# An antibody Fv against a Nocardioides acetyl-CoA carboxylase

The starting design is an antibody Fv modelled against acetyl-CoA carboxylase from an unclassified Nocardioides, possibly just one domain of the enzyme.

Target: MSKQQEVRAELAGNVYKILVSVGDEVNKGDQLIVLESMKMEIPVIAPKAGTVTAVNTSADSVIAEGDVLVVMEVPTD

Starting design: VH: QVQLVQSGAEVKKPGSSVKVSCKASGGTFNNRAISWVRQAPGQGLEWMGGIILKFGATNYAQKFQGRVTITADESTSTAYMELSSLRSEDTAVYYCARWRSLRSGSGDYVVLYLDIWGQGTTVTVSS VL: QSALTQPASVSASPGQSITISCTGTSSDVGDLDSVSWYQQHPGKAPKLLIFDVSIRRSGVSHRFSGSKSGNTASLTISGLQAEDEADYYCASDADDGTIVFGTGTKVTVL

Predicted complex (target, then binder):
Amino acid sequence: MSKQQEVRAELAGNVYKILVSVGDEVNKGDQLIVLESMKMEIPVIAPKAGTVTAVNTSADSVIAEGDVLVVMEVPTD
Amino acid sequence: QVQLVQSGAEVKKPGSSVKVSCKASGGTFNNRAISWVRQAPGQGLEWMGGIILKFGATNYAQKFQGRVTITADESTSTAYMELSSLRSEDTAVYYCARWRSLRSGSGDYVVLYLDIWGQGTTVTVSS
Amino acid sequence: QSALTQPASVSASPGQSITISCTGTSSDVGDLDSVSWYQQHPGKAPKLLIFDVSIRRSGVSHRFSGSKSGNTASLTISGLQAEDEADYYCASDADDGTIVFGTGTKVTVL
Repeated sequence: MSKQQEVRAELAGNVYKILVSVGDEVNKGDQLIVLESMKMEIPVIAPKAGTVTAVNTSADSVIAEGDVLVVMEVPTD
Repeated sequence: QVQLVQSGAEVKKPGSSVKVSCKASGGTFNNRAISWVRQAPGQGLEWMGGIILKFGATNYAQKFQGRVTITADESTSTAYMELSSLRSEDTAVYYCARWRSLRSGSGDYVVLYLDIWGQGTTVTVSS
Repeated sequence: QSALTQPASVSASPGQSITISCTGTSSDVGDLDSVSWYQQHPGKAPKLLIFDVSIRRSGVSHRFSGSKSGNTASLTISGLQAEDEADYYCASDADDGTIVFGTGTKVTVL
């Protein structure tokens, strides 16, 4: 069985790089997106292994804390 | 009700180093960033640098690059600022402040500001 | 030299209004898109009044207002009171990722 997992921004910033596309399989700890905040690069990390089902942002977008950046399909526990 | 509590006053000799602590308490500490700002007697505010505690990422003002080191211990919600090779001109009150980012109302840019300040730590450098 | 210039001092009588300017003087501060304002009483830490040009921090009196025109941000204090006597600083981020404070303005209530 599987469920959707939302990967959210932890702080406001700009999207610097998007490292994944819909359909990509990722492992726990893989970088999905790099944000720039306070002129620092902040990685957005996959919390579990799974498959990317949505990328809800684009490069150079301005992001608020809590915004859903990536949606993944992950195994249920 | 986040509060920032700094370590006590220091008297230092030229050429030495000082390390000031800033402990955050109260409220949610998720993804907190801390800036360090100093103020020499009779002078204005001068930003030194900052850190995002969870990630340990730092940025420093060019003037202080090479002399300042900002570190953090997320488990104790504490940031540290160490200034080395002290000179008499480093005599100042050193503040820590919570460094916030927010998406602007228009959505077009990121707003940065310092919303909660520590009480300040007086550092005196004299022979 | 600070990239944000403020008048050194402003004074007025109780009940009057004052305006403190904050002018970007270099490309380092960009278009002055976002400005914050801080109040500092003698011997005390600064206190945030306004961020993003005009948004008051919760608990700050509506006597404080902020605005921007071109390369100049302004803080207005209406109905001036004795406790408004303090130093006031604007701040903005610079292109190099630093925060720049304005030169500071001493407000005296006559």

Numbering runs sequentially along each chain. Antibody residues are marked heavy or light, and unmarked residues belong to the target. Nothing here is measured: the structures and all changes in binding come from computation.

The heavy chain makes the main contacts. Heavy A33, I52, W99 and L112 gather around M38, while heavy I52, A57, N59 and W99 meet M40. Heavy F55 rests on I42, and heavy K54 forms a salt bridge with E10. In CDR-H3, heavy S101 and V110 lie against A12, and heavy R103 crosses V62, I63 and A64 to pair with D67.

A script picks the substitutions, and each variant is built on and compared with the best design so far, the parent.

## Around the target's M38 and M40

What does heavy W99L + G107V do? The modelled interaction gets weaker, with no reliable placement on the target. Heavy W99 covers both M38 and M40 in the parent, whereas heavy G107 only grazes V62. Leucine may fill too little space, or valine may restrict the loop.

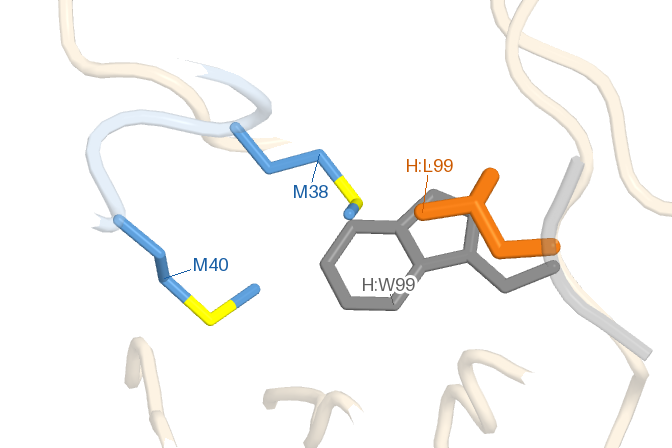
Heavy W99L beside M38 and M40, with the old side chain gray, the new one orange and target residues blue. Here and below, any dashes link polar atoms that lie close in one sampled model; the text counts only contacts that most of the models share.

How does heavy F55R + W99Y fare? It scores below the parent. Heavy R55 shifts from I42 toward P43 and I45, heavy Y99 keeps M38 but not M40, and heavy I52 loses M38. A charged side chain plausibly suits the greasy I42 patch poorly, though either substitution could be responsible.

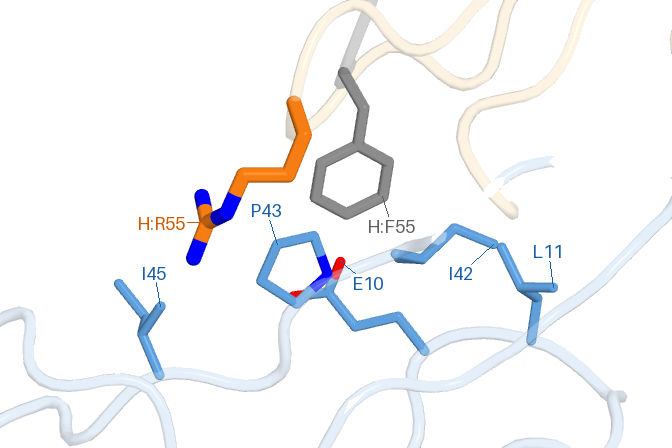
Heavy F55R with target E10, L11, I42, P43 and I45.

What about heavy N59Q + R100V with light D96F? This variant is expected to be a much weaker binder, and its position is uncertain. In the parent, heavy N59 lies against M40, heavy R100 brushes M38 and light D96 brushes K39. Two charges disappear and an amide reaches farther, but these effects cannot be separated.

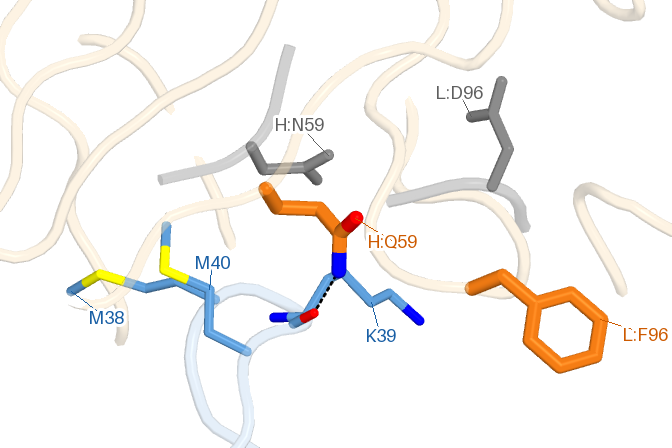
Heavy N59Q and light D96F near M38, K39 and M40.

Does heavy W99M + S101A change the prediction? It scores about level with the parent, which stays. Heavy M99 keeps M38 and gives up M40. Heavy A101, lacking a hydroxyl, loses serine's hydrogen bond to the A12 backbone. Apparently neither that bond nor the large ring is essential.

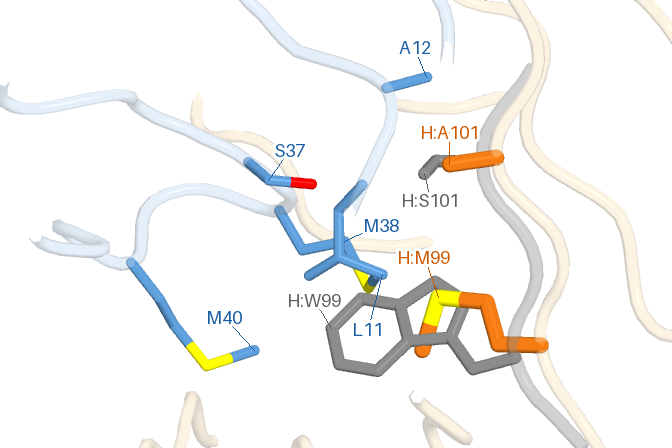
Heavy S101A and W99M with L11, A12, S37, M38 and M40.

What happens with heavy S101A and light I99Y? The modelled interaction gets stronger, and this becomes the parent. Heavy A101 nestles against A12, and light Y99 just reaches M38, where isoleucine had no steady contact. M38 trades heavy A33 and I52 for the framework's heavy W47, and its backbone gains a hydrogen bond from heavy N59. Heavy W99 also picks up S37. The tyrosine may help reseat M38, though it is never tried alone.

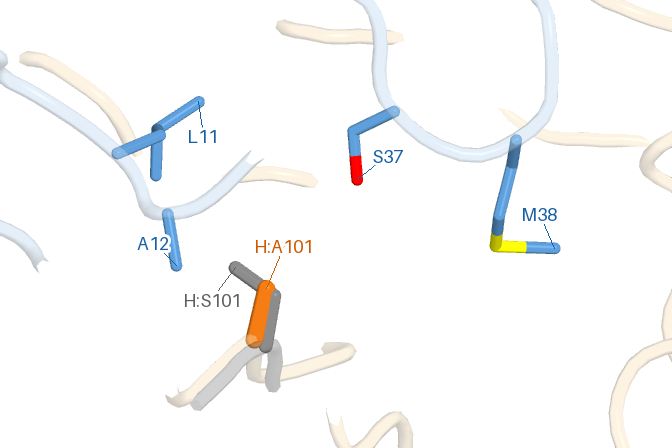
Heavy S101A with L11, A12, S37 and M38.

## CDR-H2 and its neighbours

Where does heavy F55V + N59R land? It ranks below the new parent in predicted binding. Valine scarcely reaches I42 and P43, which phenylalanine covered. Heavy R59 bonds to the backbone of K39 instead of M38, and the contacts of heavy W47 with M38, W99 with S37 and A101 with A12 disappear. Smaller gains at E10 and through heavy V110 apparently fail to compensate.

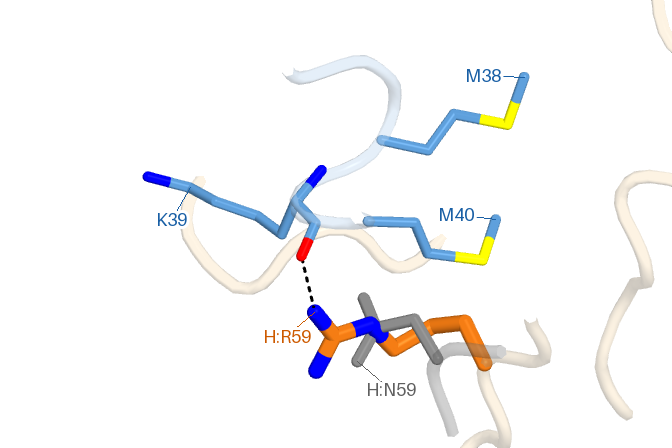
Heavy N59R beside M38, K39 and M40.

And heavy N59M with light T98K? A weaker binder is expected. Methionine leans on K39 and M40 but cannot make asparagine's hydrogen bond, and light K98 loses threonine's faint touch on M38. Heavy A33 regains M38, while the same contacts from heavy W47, W99 and A101 vanish again. This suggests that heavy N59 helps hold the parent's arrangement.

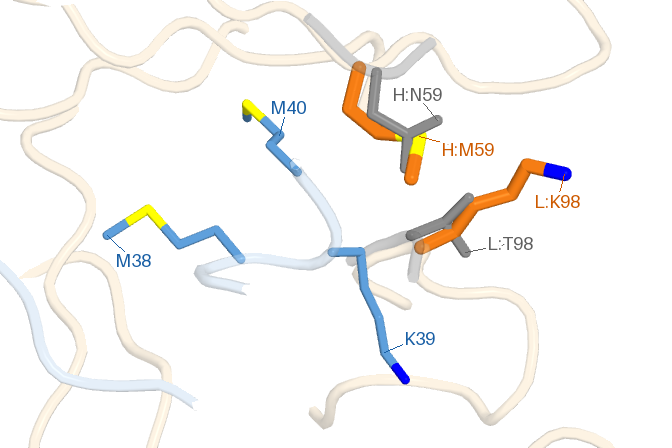
Heavy N59M and light T98K near M38, K39 and M40.

What comes of heavy F55W + N59Y? The variant scores far below the parent, and the model cannot settle where it sits. Both side chains grow, one where phenylalanine fitted against I42 and P43, the other where asparagine bonded to M38. Crowding is a possible explanation.

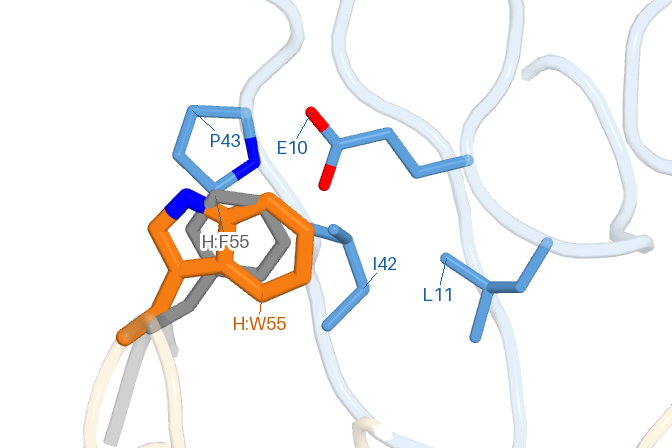
Heavy F55W with E10, L11, I42 and P43.

## CDR-H3 beside A12 and S37

How about heavy I51V + L102F + G107S? The modelled interaction weakens. Heavy V51 and S107 lose marginal contacts with M40 and V62 respectively, and heavy F102 only skims A12, as leucine did. Heavy R103 even gains a hydrogen bond to the V62 backbone, so the contacts do not explain the decline.

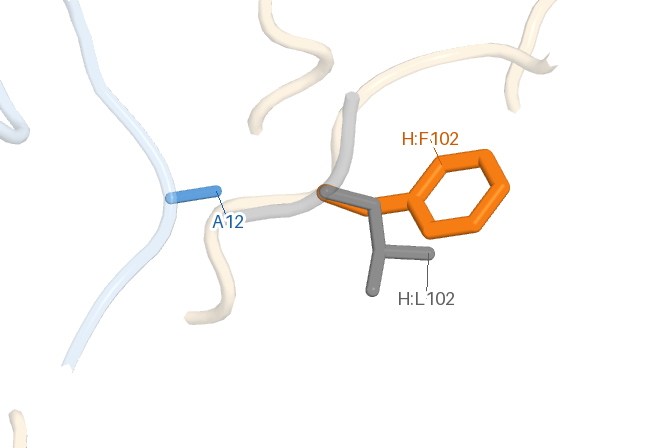
Heavy L102F next to A12.

What is the effect of heavy L112F with light R57P? The pair is expected to make a stronger binder and is carried forward. Leucine met only M38, whereas phenylalanine spans S37 and M38. Light Y99 now presses properly against M38, and heavy V110 against A12. Aromatic rings generally pack well with methionine, making heavy F112 the likelier contributor. Light 57 has no steady target contact either way, though an indirect effect remains possible.

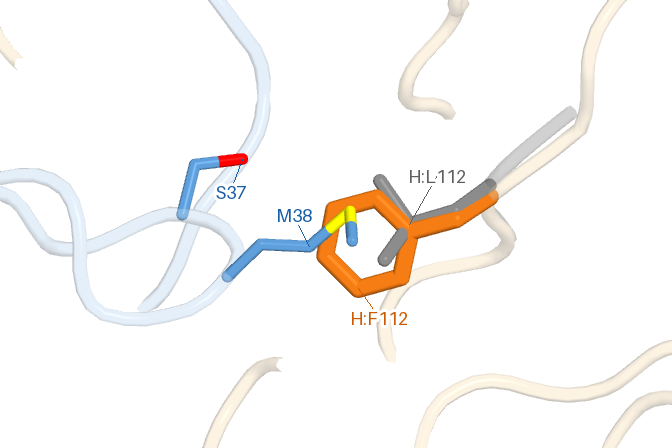
Heavy L112F with S37 and M38.

What follows from heavy N31R + W99M + F112Y? This variant scores above the parent and replaces it. Heavy Y112 keeps the ring's packing and adds hydrogen bonds to S37 and the M38 backbone. Meanwhile, heavy R31 loses asparagine's contact with L11, and heavy M99 keeps M38 but drops S37 and M40. The new hydroxyl is the most evident gain, although the three substitutions arrive together.

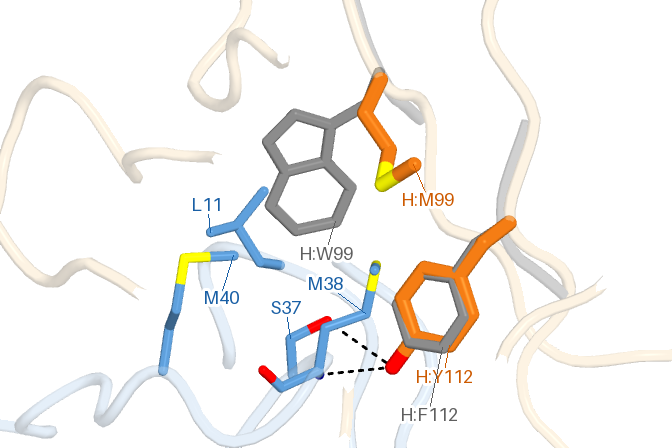
Heavy F112Y and W99M with L11, S37, M38 and M40.

How does heavy F55Y + Y109H + Y112E compare? The modelled interaction gets much weaker. Heavy Y55 bonds to E10 and keeps I42 but not P43, while heavy H109 grazes V62 as before. Heavy E112 retains packing and the backbone bond at M38 but loses S37, and light Y99 loses M38. Putting a charge in place of a ring beside methionine may be costly.

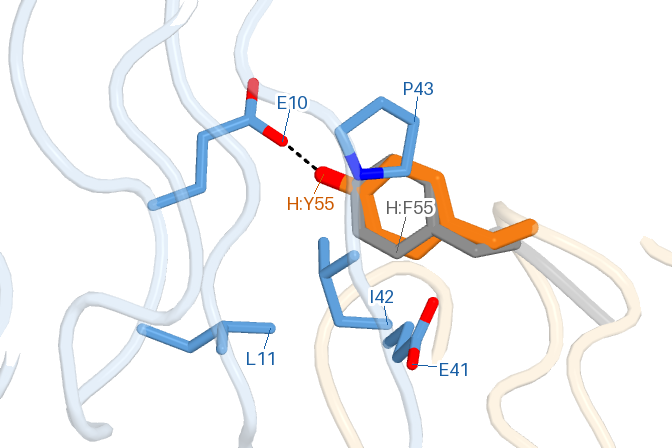
Heavy F55Y with E10, L11, E41, I42 and P43.

## Across the site, from V62 to I42

What does heavy G50M + R103H + D108G bring? A much weaker binder is predicted. Heavy H103 still lies along V62 and A64 and adds I63, but the shorter, mostly neutral side chain loses the salt bridge to D67. Heavy M50 pushes against M38 and M40, while light Y99 loses M38 and heavy I52 loses L11. Heavy G108 remains marginal at V62. Lost charge pairing and crowding are both plausible causes.

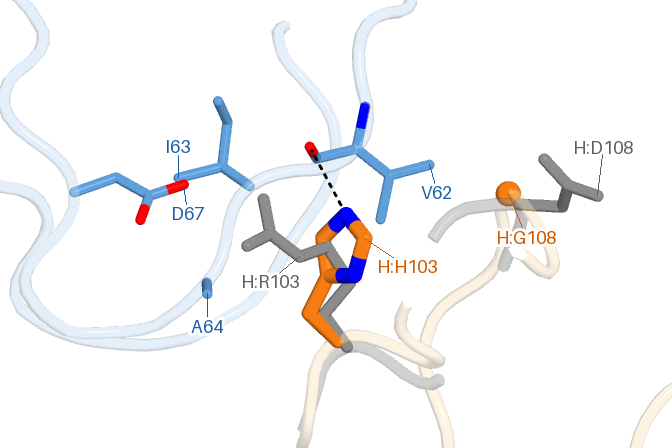
Heavy R103H and D108G with V62, I63, A64 and D67.

What about heavy F55Y + G105P + Y109H? The modelled interaction is essentially unchanged, and the parent stays. Heavy Y55 covers I42 and P43 and bonds to E10, heavy P105 has no steady contact, and heavy H109 still skims V62. Since heavy F55Y and Y109H are tolerated here, heavy Y112E probably caused their earlier variant's large drop.

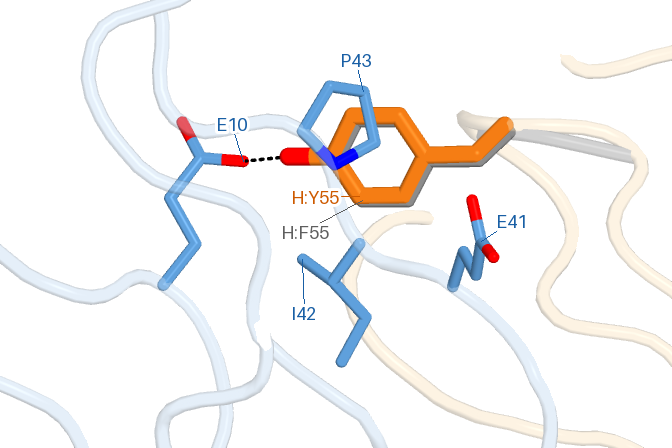
Heavy F55Y with E10, E41, I42 and P43.

How does heavy Y109F + Y112Q turn out? It scores far below the parent, without a trustworthy bound arrangement. Heavy Y109 hardly meets V62 in the parent, whereas heavy Y112 both packs and bonds at S37 and M38. Glutamine can form hydrogen bonds but has no ring, so this result, like glutamate's, suggests that polarity alone is insufficient.

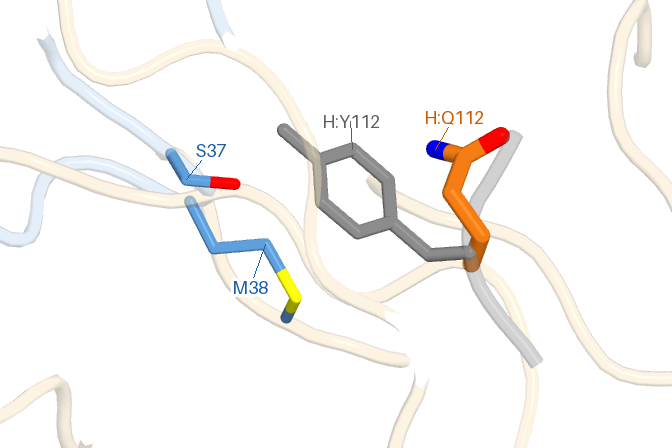
Heavy Y112Q, laid onto the parent's pose, beside S37 and M38.

Does heavy G50A + I51Y make a difference? Predicted binding holds about steady, and the parent is kept. Alanine brushes M40 as glycine did, while heavy Y51 loses isoleucine's faint contact there. Neither engages the target much, which may explain the tolerance.

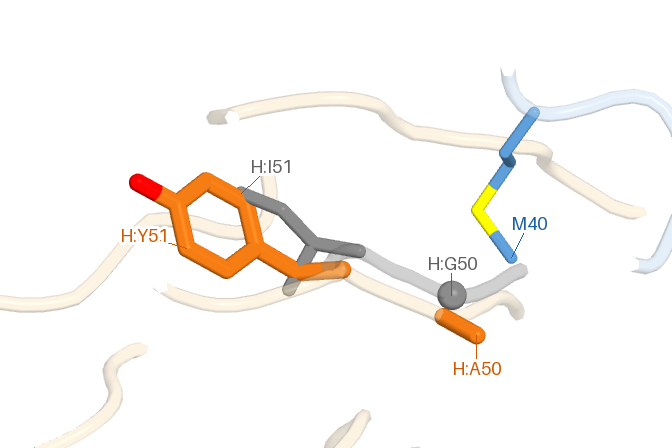
Heavy G50A and I51Y near M40.

What of heavy F55L + N59Y with light D95N? This is expected to be a far weaker binder. Heavy L55 only grazes E10 and I42, and heavy Y59 exchanges the M38 backbone bond for packing on M40. Light N95 gains a hydrogen bond to K39 through its own backbone, and heavy R103 adds I63. These additions apparently cannot offset the losses in CDR-H2.

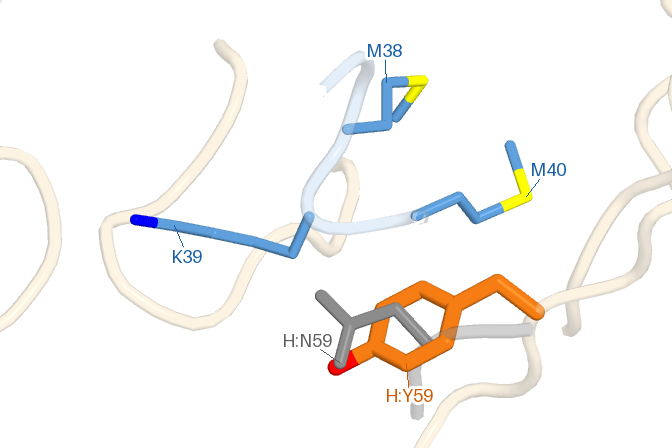
Heavy N59Y beside M38, K39 and M40.

## What this target wants

The best design carries heavy N31R + W99M + S101A + L112Y and light R57P + I99Y. It scores far above the start, and its predicted interface is moderately confident.

Final design: VH: QVQLVQSGAEVKKPGSSVKVSCKASGGTFNRRAISWVRQAPGQGLEWMGGIILKFGATNYAQKFQGRVTITADESTSTAYMELSSLRSEDTAVYYCARMRALRSGSGDYVVYYLDIWGQGTTVTVSS VL: QSALTQPASVSASPGQSITISCTGTSSDVGDLDSVSWYQQHPGKAPKLLIFDVSIRPSGVSHRFSGSKSGNTASLTISGLQAEDEADYYCASDADDGTYVFGTGTKVTVL

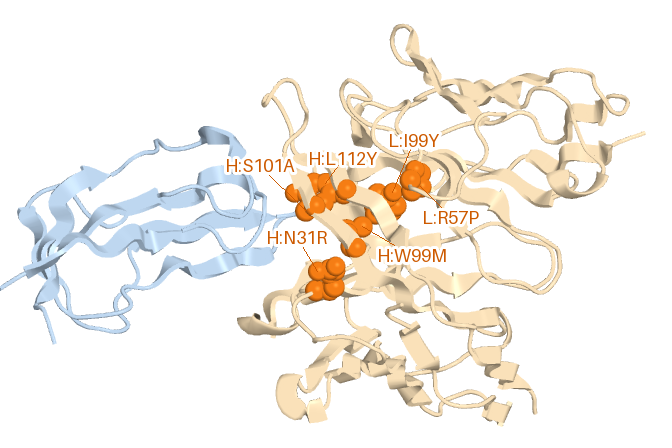
The final complex, with the target pale blue, the binder pale orange and side chains that differ from the start as orange spheres.

The predictions favor enclosing M38 with aromatic and hydrophobic side chains, here heavy W47, M99 and Y112 and light Y99. Heavy 112 appears to need a ring, preferably tyrosine, which also bonds to S37 and the M38 backbone. At heavy 59 they favor asparagine and its short reach to that backbone, since every variant replacing it scores lower.

On the neighbouring hydrophobic surface, they favor phenylalanine or tyrosine at heavy 55 over I42 and P43, with heavy I52 and A57 against M40. At the edges, the best design keeps heavy V110 on G13 and positive charges facing the target's acids: heavy K54 with E10 and heavy R103 with D67.

The predictions argue against glutamate or glutamine at heavy 112, longer side chains at heavy 59, and aliphatic, charged or oversized ones at heavy 55. Bulk at heavy 50 and loss of the D67 salt bridge are also suspect. Because substitutions always come in combination, each of these preferences is an inference.